# Fitting an antibody to the surface of CbiG

A leucine on one strand of the target lies where two heavy-chain loops meet in the starting model, its greasy side chain touched by a tyrosine and a proline. The target is the cobalamin biosynthesis protein CbiG from Lutibaculum baratangense, possibly a single domain of it, and the binder is an antibody Fv.

Target: MTPMPEDRLIVAAGFGMRREVGTSELVALFNSALAQSGLERDAISCFATLTDRTALPAFRAAVIHFGAATRIVTRGEMARVKHRIVTHSPEVERLYGVGSVAEAVALIAAGSDSQILLPRIVSPAATCALAAPPA

Starting design: VH: QVQLQESGGGLVNLGGSMTLSCVASGFSIRYLVMSWVRQTPEKTLELVAAISPGGKLTYYPDTLKGRVTISRDNAKKTLYLQMSSLNFEDTALYYCARPVLAPNNEAYWGQGTTVTVSS VL: DIELTQSPPSLPVSLGDQVSISCRSSQSLSYEYAPDLLHWYLQKPGQSPKLVIYKVSNRASGVPDRFSGSGSGTDFTLKISRVAAEDLGLYFCSQSLSLPTTFGSGTKLEIK

Co-folded model of the target and the binder:
């Protein structure tokens, strides 16, 4: 009797962040993303954010805390997924050209045909979304 | 279009064993927590088992641990429930369920498969 | 496990009545940066449960606006402002914050 092979999940977590965000806020926000999606931590293959946010101390500390790989996303890359964004913030659209940074960077990190698994969720200084390849 | 279909129920002897199956059609279960929930003759809903999307975490009520096993095959869009040492209290309508989850915040239950334990 | 206690267990009504069903959780369902993951199902006779309200207060697709939900933490309420015949059946609350998912004891909405 051969056991069924485990199915590895490859899900990207995308983050939008203000520069003042704290580490504990990001940890709590990501844990909320897991609770709301029903995904286990091992399903999340990387944390993604914009180029100019990847050096934030809070982001780097959260990456270390969870042992996550990172994916740096450019503004040009975000433009390619504008049509797949499900949460639209007018302020974010004015600043970044997409309705949600978190959703856009998650979609880019998850691949060209990716889909949203968890639409943007918010905390005071950050946002998070989850995306994955087509099921 | 979107459907969960349970099978494998029926009449089973006291102390016996059986395996229930659930096949999803019209959607993938790959990223979803999946559950077996039973409804007793008194209409009480009881979780029987739940399994994480990757199959790594499984959850059982204390009263069922040791005689119930949930498993999944995401490639076949199929969920399984193995039960052993069946007793009269296991007589119920067994549902396969997709819980309320993003992105659509939808929940689906199958039509259920009846298990009847007899002596 | 998180226990959910519903009251009343039976709720006889006349059509057109306004009714409330209560669900109390043994532990707070509040979670930082998340809505409370408390949901309501209706099971009509001979049917599988169907989602009515998700995440406390959001109506599922096709659910009329006479249904509303409220509450937070440990105390939650489903209200039906004008009960119609199609609203009769068994109501269950359910939480999805913590595995295993658990269900309330049920409330039967029926004609007097």
């Amino acid at each position: 009797m051969t056991p069924m092979p485990e199915d590895r999940l490859i899900v990207a977590a995308g983050f939008g962040m203000r520069r003042e965000v704290g580490t504990s806020e990001l940890v709590a926000l990501f844990n909320s993303a897991l609770a709301q999606s029903g995904l286990e931590r091992d399903a999340i293959s990387c944390f993604a954010t914009l180029t100019d946010r990847t050096a934030l101390p809070a982001f780097r500390a959260a990456v270390i805390h969870f042992g996550a790989a990172t994916r740096i996303v450019t503004r040009g890359e975000m433009a390619r997924v504008k049509h797949r964004i499900v949460t639209h913030s007018p302020e974010v659209e004015r600043l970044y050209g997409v309705g949600s940074v978190a959703e856009a960077v998650a979609l880019i990190a998850a691949g060209s045909d990716s889909q949203i698994l968890l639409p943007r969720i918010v905390s005071p200084a950050a946002t998070c979304a989850l995306a994955a390849p087509p099921a | 279009q979107v459907q969960l279909q349970e099978s494998g129920g029926g009449l089973v002897n006291l102390g016996g064993s059986m395996t229930l199956s659930c096949v999803a059609s019209g959607f993938s279960i790959r990223y979803l927590v999946m559950s077996w929930v039973r409804q007793t003759p008194e209409k009480t809903l009881e979780l029987v088992a739940a399994i994480s999307p990757g199959g790594k975490l499984t959850y059982y009520p204390d009263t069922l641990k040791g005689r119930v096993t949930i498993s999944r095959d995401n490639a076949k869009k199929t969920l399984y429930l193995q039960m052993s040492s069946l007793n009269f209290e296991d007589t119920a309508l067994y549902y396969c369920a997709r819980p309320v989850l993003a992105p659509n915040n939808e929940a689906y239950w199958g039509q259920g498969t009846t298990v009847t334990v007899s002596s | 496990d998180i226990e959910l206690t519903q009251s009343p267990p039976s709720l006889p009504v006349s059509l057109g009545d306004q009714v409330s069903i209560s669900c109390r959780s043994s532990q707070s369902l509040s979670y930082e940066y998340a809505p409370d993951l408390l949901h309501w199902y209706l099971q009509k006779p001979g049917q599988s449960p169907k989602l009515v309200i998700y995440k406390v207060s959001n109506r599922a697709s096709g659910v009329p606006d006479r249904f509303s939900g409220s509450g937070s933490g440990t105390d939650f309420t489903l209200k039906i402002s004008r009960v119609a015949a199609e609203d009769l059946g068994l109501y269950f609350c359910s939480q999805s914050l913590s595995l295993p998912t658990t269900f309330g004891s049920g409330t039967k909405l029926e004609i007097k």

Numbering runs sequentially along each chain, without an antibody scheme. Every structure and binding effect here is a computed estimate, and none has been measured.

## The heavy-chain CDR-H2 and CDR-H1 loops

The first design combines heavy-chain L57T + light-chain S98G. Leu57 rests against target Glu40, while Ser98 has no steady contact. Predicted binding is stronger, and this becomes the working design. Thr57 hydrogen-bonds to Glu40, and Gly98 makes no contact. A hydroxyl plausibly suits a carboxylate better than a hydrocarbon does, though neither replacement is tested alone.

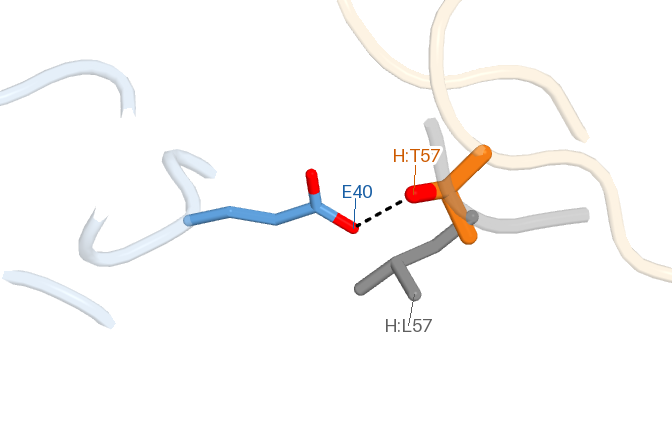
Heavy-chain L57T beside target Glu40, with the old side chain gray, the new one orange and target residues blue. These views use one predicted model apiece and draw its polar contacts as dashes; only those that persist from model to model count as bonds in the text.

Next comes heavy-chain Y31R + light-chain K55W. Tyr31 covers target Leu9, Val11, Ala132, Ala135 and that central leucine, Leu117, and hydrogen-bonds to the Pro133 backbone. Lys55 hydrogen-bonds to target Gln36. The pair comes out far behind in the prediction, with no reliable placement of the antibody. Charge on a hydrophobic patch and bulk in place of a polar contact could both contribute.

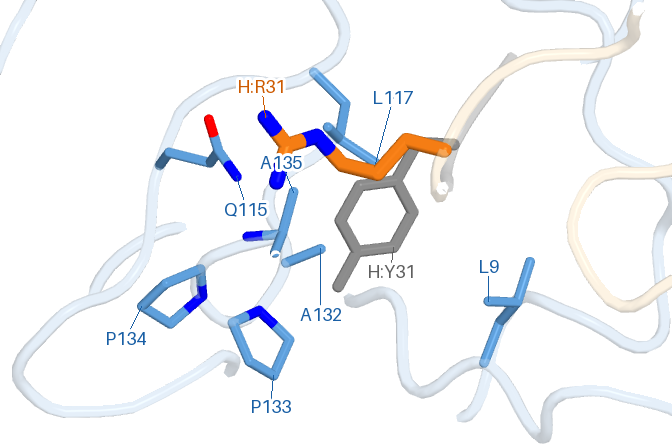
Heavy-chain Y31R laid onto the earlier pose, near target Leu9, Leu117, Ala132 and Pro133.

In heavy-chain S28D + G55F, Ser28 only grazes target Ala135 and Gly55 touches nothing consistently. This design is predicted to bind more weakly. Asp28 packs against Ala135, but Phe55 finds no partner. Heavy-chain Tyr31 loses Ala135, and heavy-chain Arg30 loses its salt bridge to target Asp7 and its bond to the Arg8 backbone, suggesting a disturbed CDR-H1.

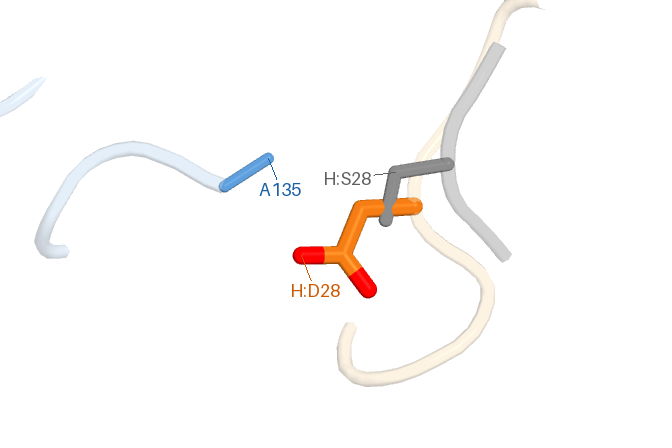
Heavy-chain S28D next to target Ala135.

## CDR-H3 and the flanking loops

Heavy-chain A102G removes a methyl group that touches target Leu118. Predicted binding is much weaker. Gly102 makes no steady contact, and although heavy-chain Tyr31 gains target Gln115, the heavy chain loses links to target Arg8, Gly38 and Glu40. Glycine may loosen the loop in this setting and shift its neighbors.

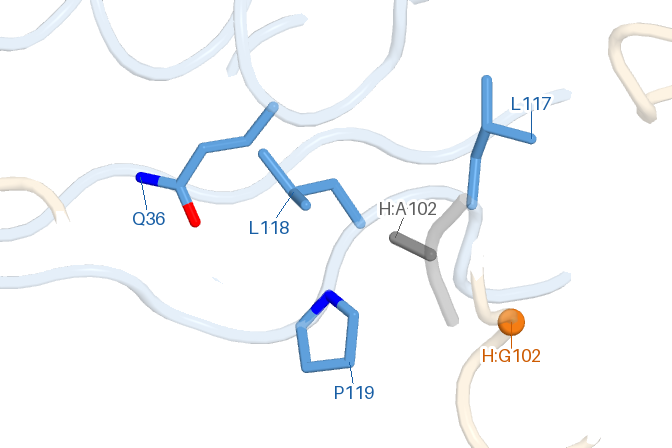
Heavy-chain A102G with target Gln36, Leu117, Leu118 and Pro119.

Heavy-chain R30L + light-chain Y33S alters both ends of the interface. Arg30 pairs with target Asp7, touches Ala135 and bonds to the backbones of Arg8 and Pro134. Tyr33 lies across target Glu25, Ala28, Leu29, Ser123 and Pro124, with a backbone hydrogen bond to Ser32. The design falls far behind in the prediction and has no trustworthy pose. Leucine cannot make arginine's polar bonds and serine cannot cover a ring's area, so either could be responsible.

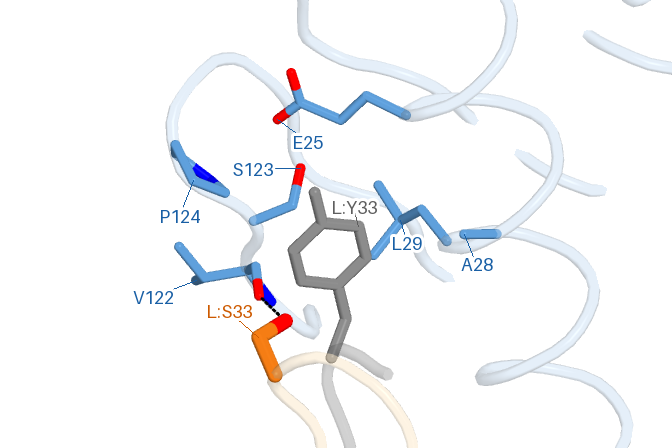
Light-chain Y33S among target Glu25, Ala28, Leu29, Ser123 and Pro124.

Heavy-chain A102S + P103H replaces the residues touching target Leu118 and Leu117, respectively. The result is predicted to bind much more weakly. Neither new side chain holds a contact. Polar groups may suit these leucines poorly, and losing proline may also relax the loop's shape.

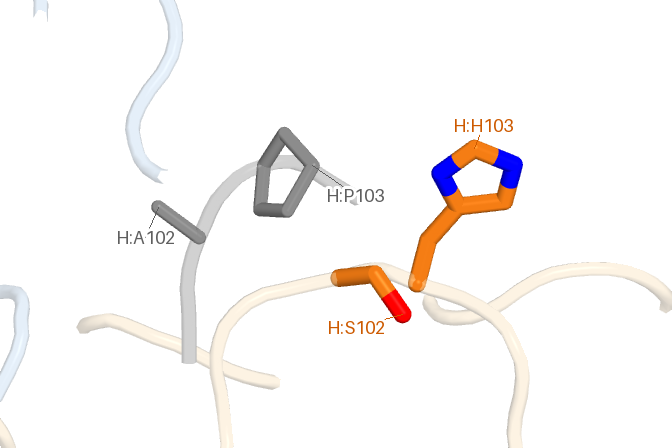
Heavy-chain A102S + P103H, with the old binder laid onto the new pose and no target residue near enough to draw.

## CDR-L1 at the target helix

Light-chain A34T changes an alanine that sits against target Gln36. It comes out ahead in the prediction and is carried into the working design. Thr34 keeps that contact and adds a hydrogen bond to target Ser32. This replacement stands alone, so the gain is its own, probably because a small hydroxyl-bearing side chain can reach a polar partner without crowding the helix.

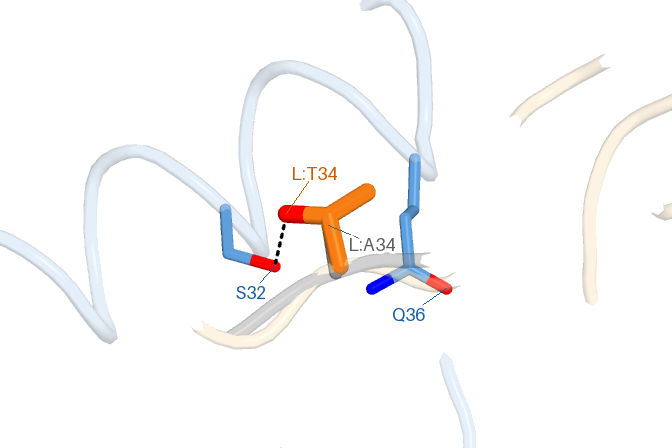
Light-chain A34T beside target Ser32 and Gln36.

## The heavy chain around Gly38 and Glu40

In heavy-chain L101F + P103N, Leu101 starts against target Ser37, and Pro103 against Leu117 and Pro119. Predicted binding is essentially unchanged, so the working design stays. Phe101 touches both Ser37 and Gly38, while Asn103 has no steady contact and heavy-chain Ala102 loses target Leu118. The larger ring may offset those losses.

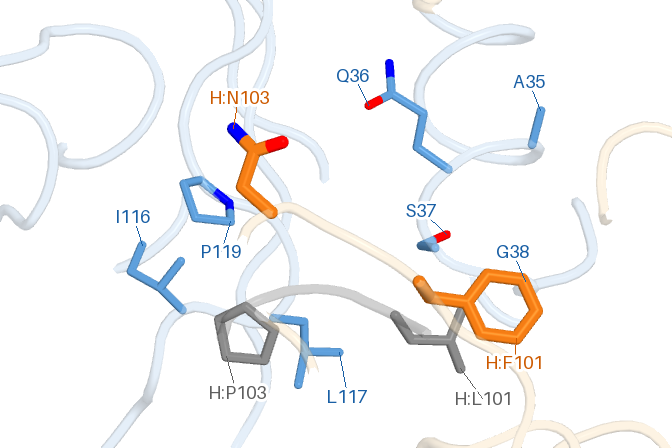
Heavy-chain L101F + P103N near target Ser37, Gly38, Leu117 and Pro119.

Heavy-chain Y31M + S52R swaps the tyrosine on the hydrophobic patch and a serine touching target Glu40. The prediction puts it about level, and neither replacement is kept. Met31 retains target Leu9, Val11 and Leu117 but gives up Ala132, Pro133 and Ala135. Arg52 forms a salt bridge with Glu40 and bonds to the target Gly38 backbone, perhaps compensating for the reduced coverage.

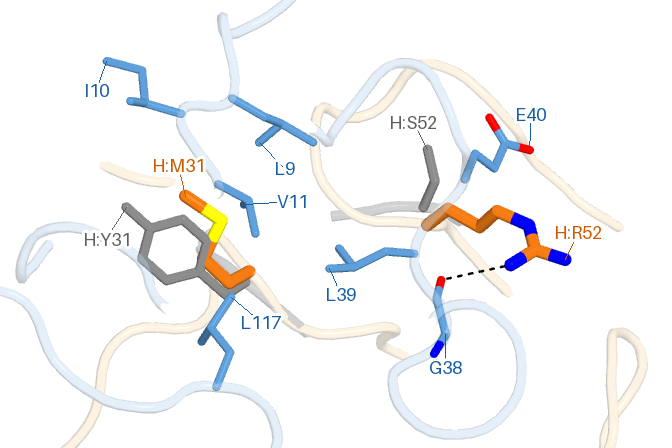
Heavy-chain Y31M + S52R with target Leu9, Val11, Gly38, Glu40 and Leu117.

With heavy-chain T57D + P103N, the residues replaced are the threonine bonded to target Glu40 and the proline on Leu117 and Pro119. Predicted binding is far weaker. Asp57 puts a negative charge beside Glu40, Asn103 touches only Pro119, and heavy-chain Leu101 loses target Ser37. Repulsion is the likelier cause, since P103N is tolerated alongside L101F, but it is not isolated.

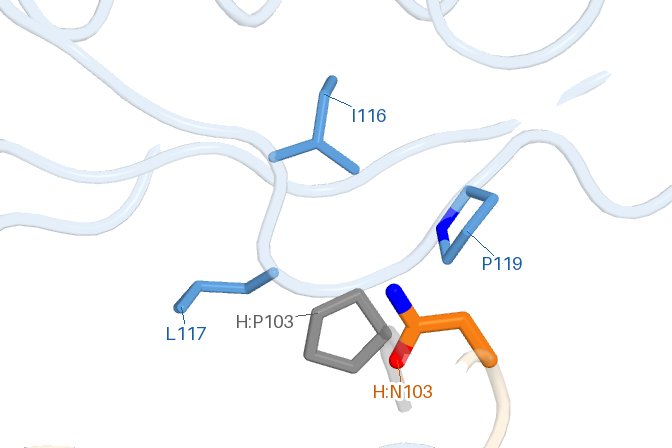
Heavy-chain P103N near target Ile116, Leu117 and Pro119.

## The aromatic residues of CDR-L1 and CDR-H1

Light-chain Y31S + P35R replaces residues resting on target Asn31 and Gln36, respectively. This design lands far behind in the prediction. Neither newcomer makes a steady contact, and distant heavy-chain Arg30 loses its bonds to target Asp7 and Arg8. The ring and the rigid proline may help seat the whole antibody.

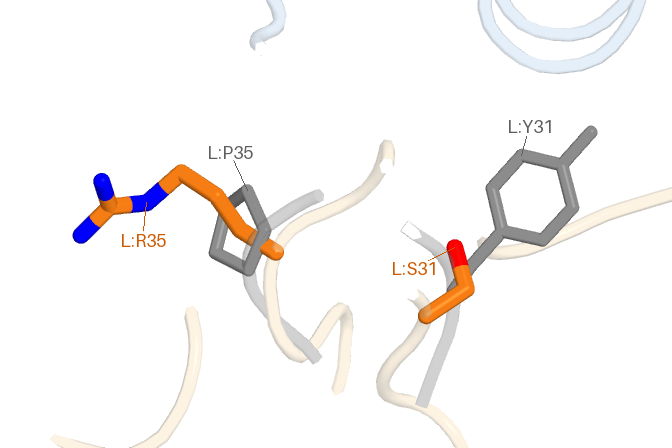
Light-chain Y31S + P35R, with the old binder laid onto the new pose and no target residue within drawing range.

In heavy-chain K56R + light-chain Y33M, Lys56 touches target Glu6 and forms a salt bridge with Asp42, while Tyr33 spans the surface from target Glu25 to Pro124. The pair is predicted to bind far more weakly. Arg56 keeps the salt bridge and Met33 touches the same five residues, but the Glu6 contact, the backbone bond to target Ser32 and light-chain Thr34's packing on Gln36 disappear. These modest losses do not fully explain the drop; a flexible chain may fit less well than a flat ring.

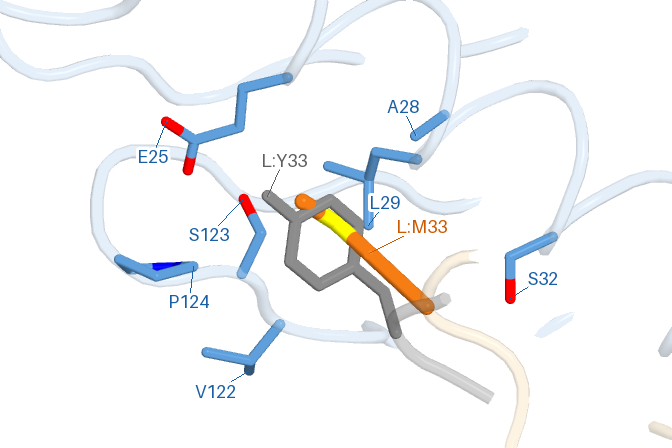
Light-chain Y33M against target Glu25, Ala28, Leu29, Ser32 and Pro124.

Heavy-chain Y31R now appears alone, replacing the ring that covers target Leu9, Val11 and Leu117. Predicted binding is weaker. Arg31 still reaches Leu117, Ala132 and the Pro133 backbone, but leaves Leu9, Val11 and Ala135. The heavy chain also loses its Asp7 salt bridge and its packing on target Gly38 and Leu39. Methionine keeps Leu9 and Val11 covered, so this patch seems to prefer an uncharged, hydrophobic side chain.

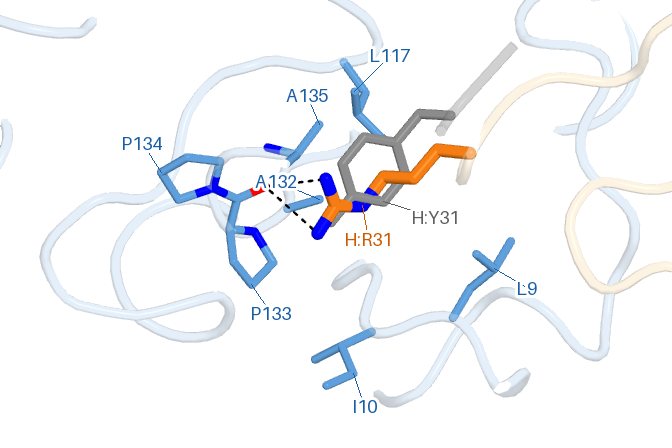
Heavy-chain Y31R near target Leu9, Leu117, Ala132 and Pro133.

Heavy-chain S28R + light-chain Y33N changes the serine brushing target Ala135 and the tyrosine over Ala28, Leu29 and Pro124. It comes out far behind in the prediction, without a dependable pose. Every design lacking light-chain Tyr33 fares this poorly, which points to the ring, although each carries a second replacement.

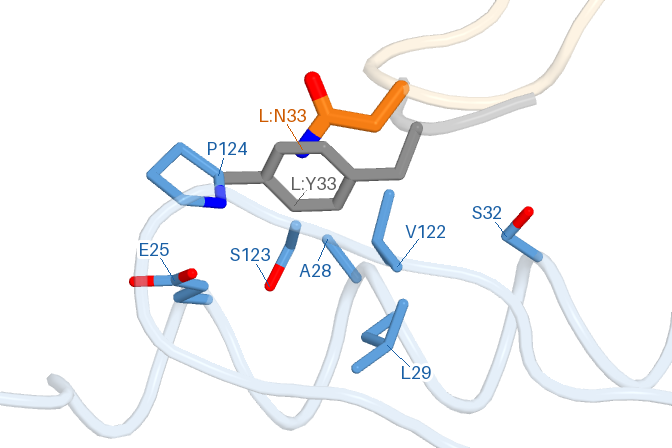
Light-chain Y33N among target Glu25, Ala28, Leu29, Ser32 and Pro124.

## The base and tip of CDR-H3

In heavy-chain P99L + A102G, Pro99 has no steady target contact and Ala102 touches target Leu118. This design is predicted to bind more tightly and becomes the working design. Neither new residue holds a contact, and the heavy chain loses its salt bridge and a hydrogen bond to target Asp7, along with packing on Met4. The contacts do not explain the gain. Since A102G alone fares badly in an earlier working design, Leu99 may reshape the loop so that glycine fits.

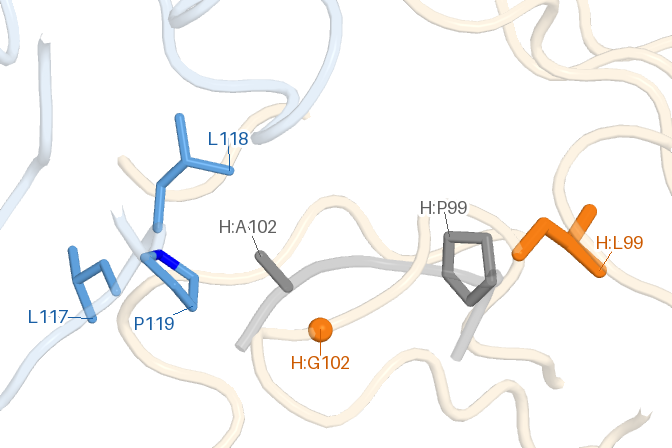
Heavy-chain P99L + A102G near target Leu117, Leu118 and Pro119.

## The whole interface

The best design overall carries heavy-chain L57T + P99L + A102G and light-chain A34T + S98G. Its predicted binding is far stronger than the starting design's, and its interface is modelled with confidence.

Final design: VH: QVQLQESGGGLVNLGGSMTLSCVASGFSIRYLVMSWVRQTPEKTLELVAAISPGGKTTYYPDTLKGRVTISRDNAKKTLYLQMSSLNFEDTALYYCARLVLGPNNEAYWGQGTTVTVSS VL: DIELTQSPPSLPVSLGDQVSISCRSSQSLSYEYTPDLLHWYLQKPGQSPKLVIYKVSNRASGVPDRFSGSGSGTDFTLKISRVAAEDLGLYFCSQSLGLPTTFGSGTKLEIK

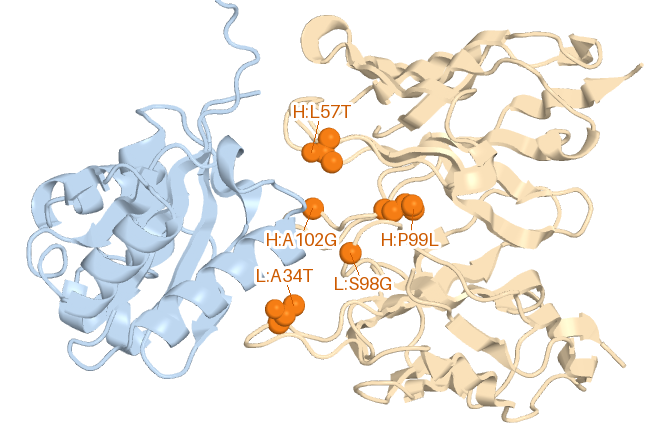
The final complex, with the target pale blue, the binder pale orange and side chains that differ from the start as orange spheres.

The predictions favor two broad hydrophobic contacts, both supplied by tyrosines: heavy-chain Tyr31 on target Leu9, Val11 and Leu117, and light-chain Tyr33 on target Ala28, Leu29 and Pro124. Around them, they favor small hydrogen-bonding side chains, with light-chain Thr34 at target Ser32 and probably heavy-chain Thr57 at target Glu40. Light-chain Tyr31 and Pro35 appear worth keeping against the helix, as do heavy-chain Arg30 near target Asp7 and Arg8 and heavy-chain Lys56 opposite Asp42.

They disfavor arginine on the Leu9 patch and, less certainly, an acid beside Glu40, the loss of either light-chain ring, or paired polar replacements at heavy-chain positions 102 and 103. CDR-H3 is best judged as a whole loop, because glycine at position 102 is favored only in the design that also has leucine at 99.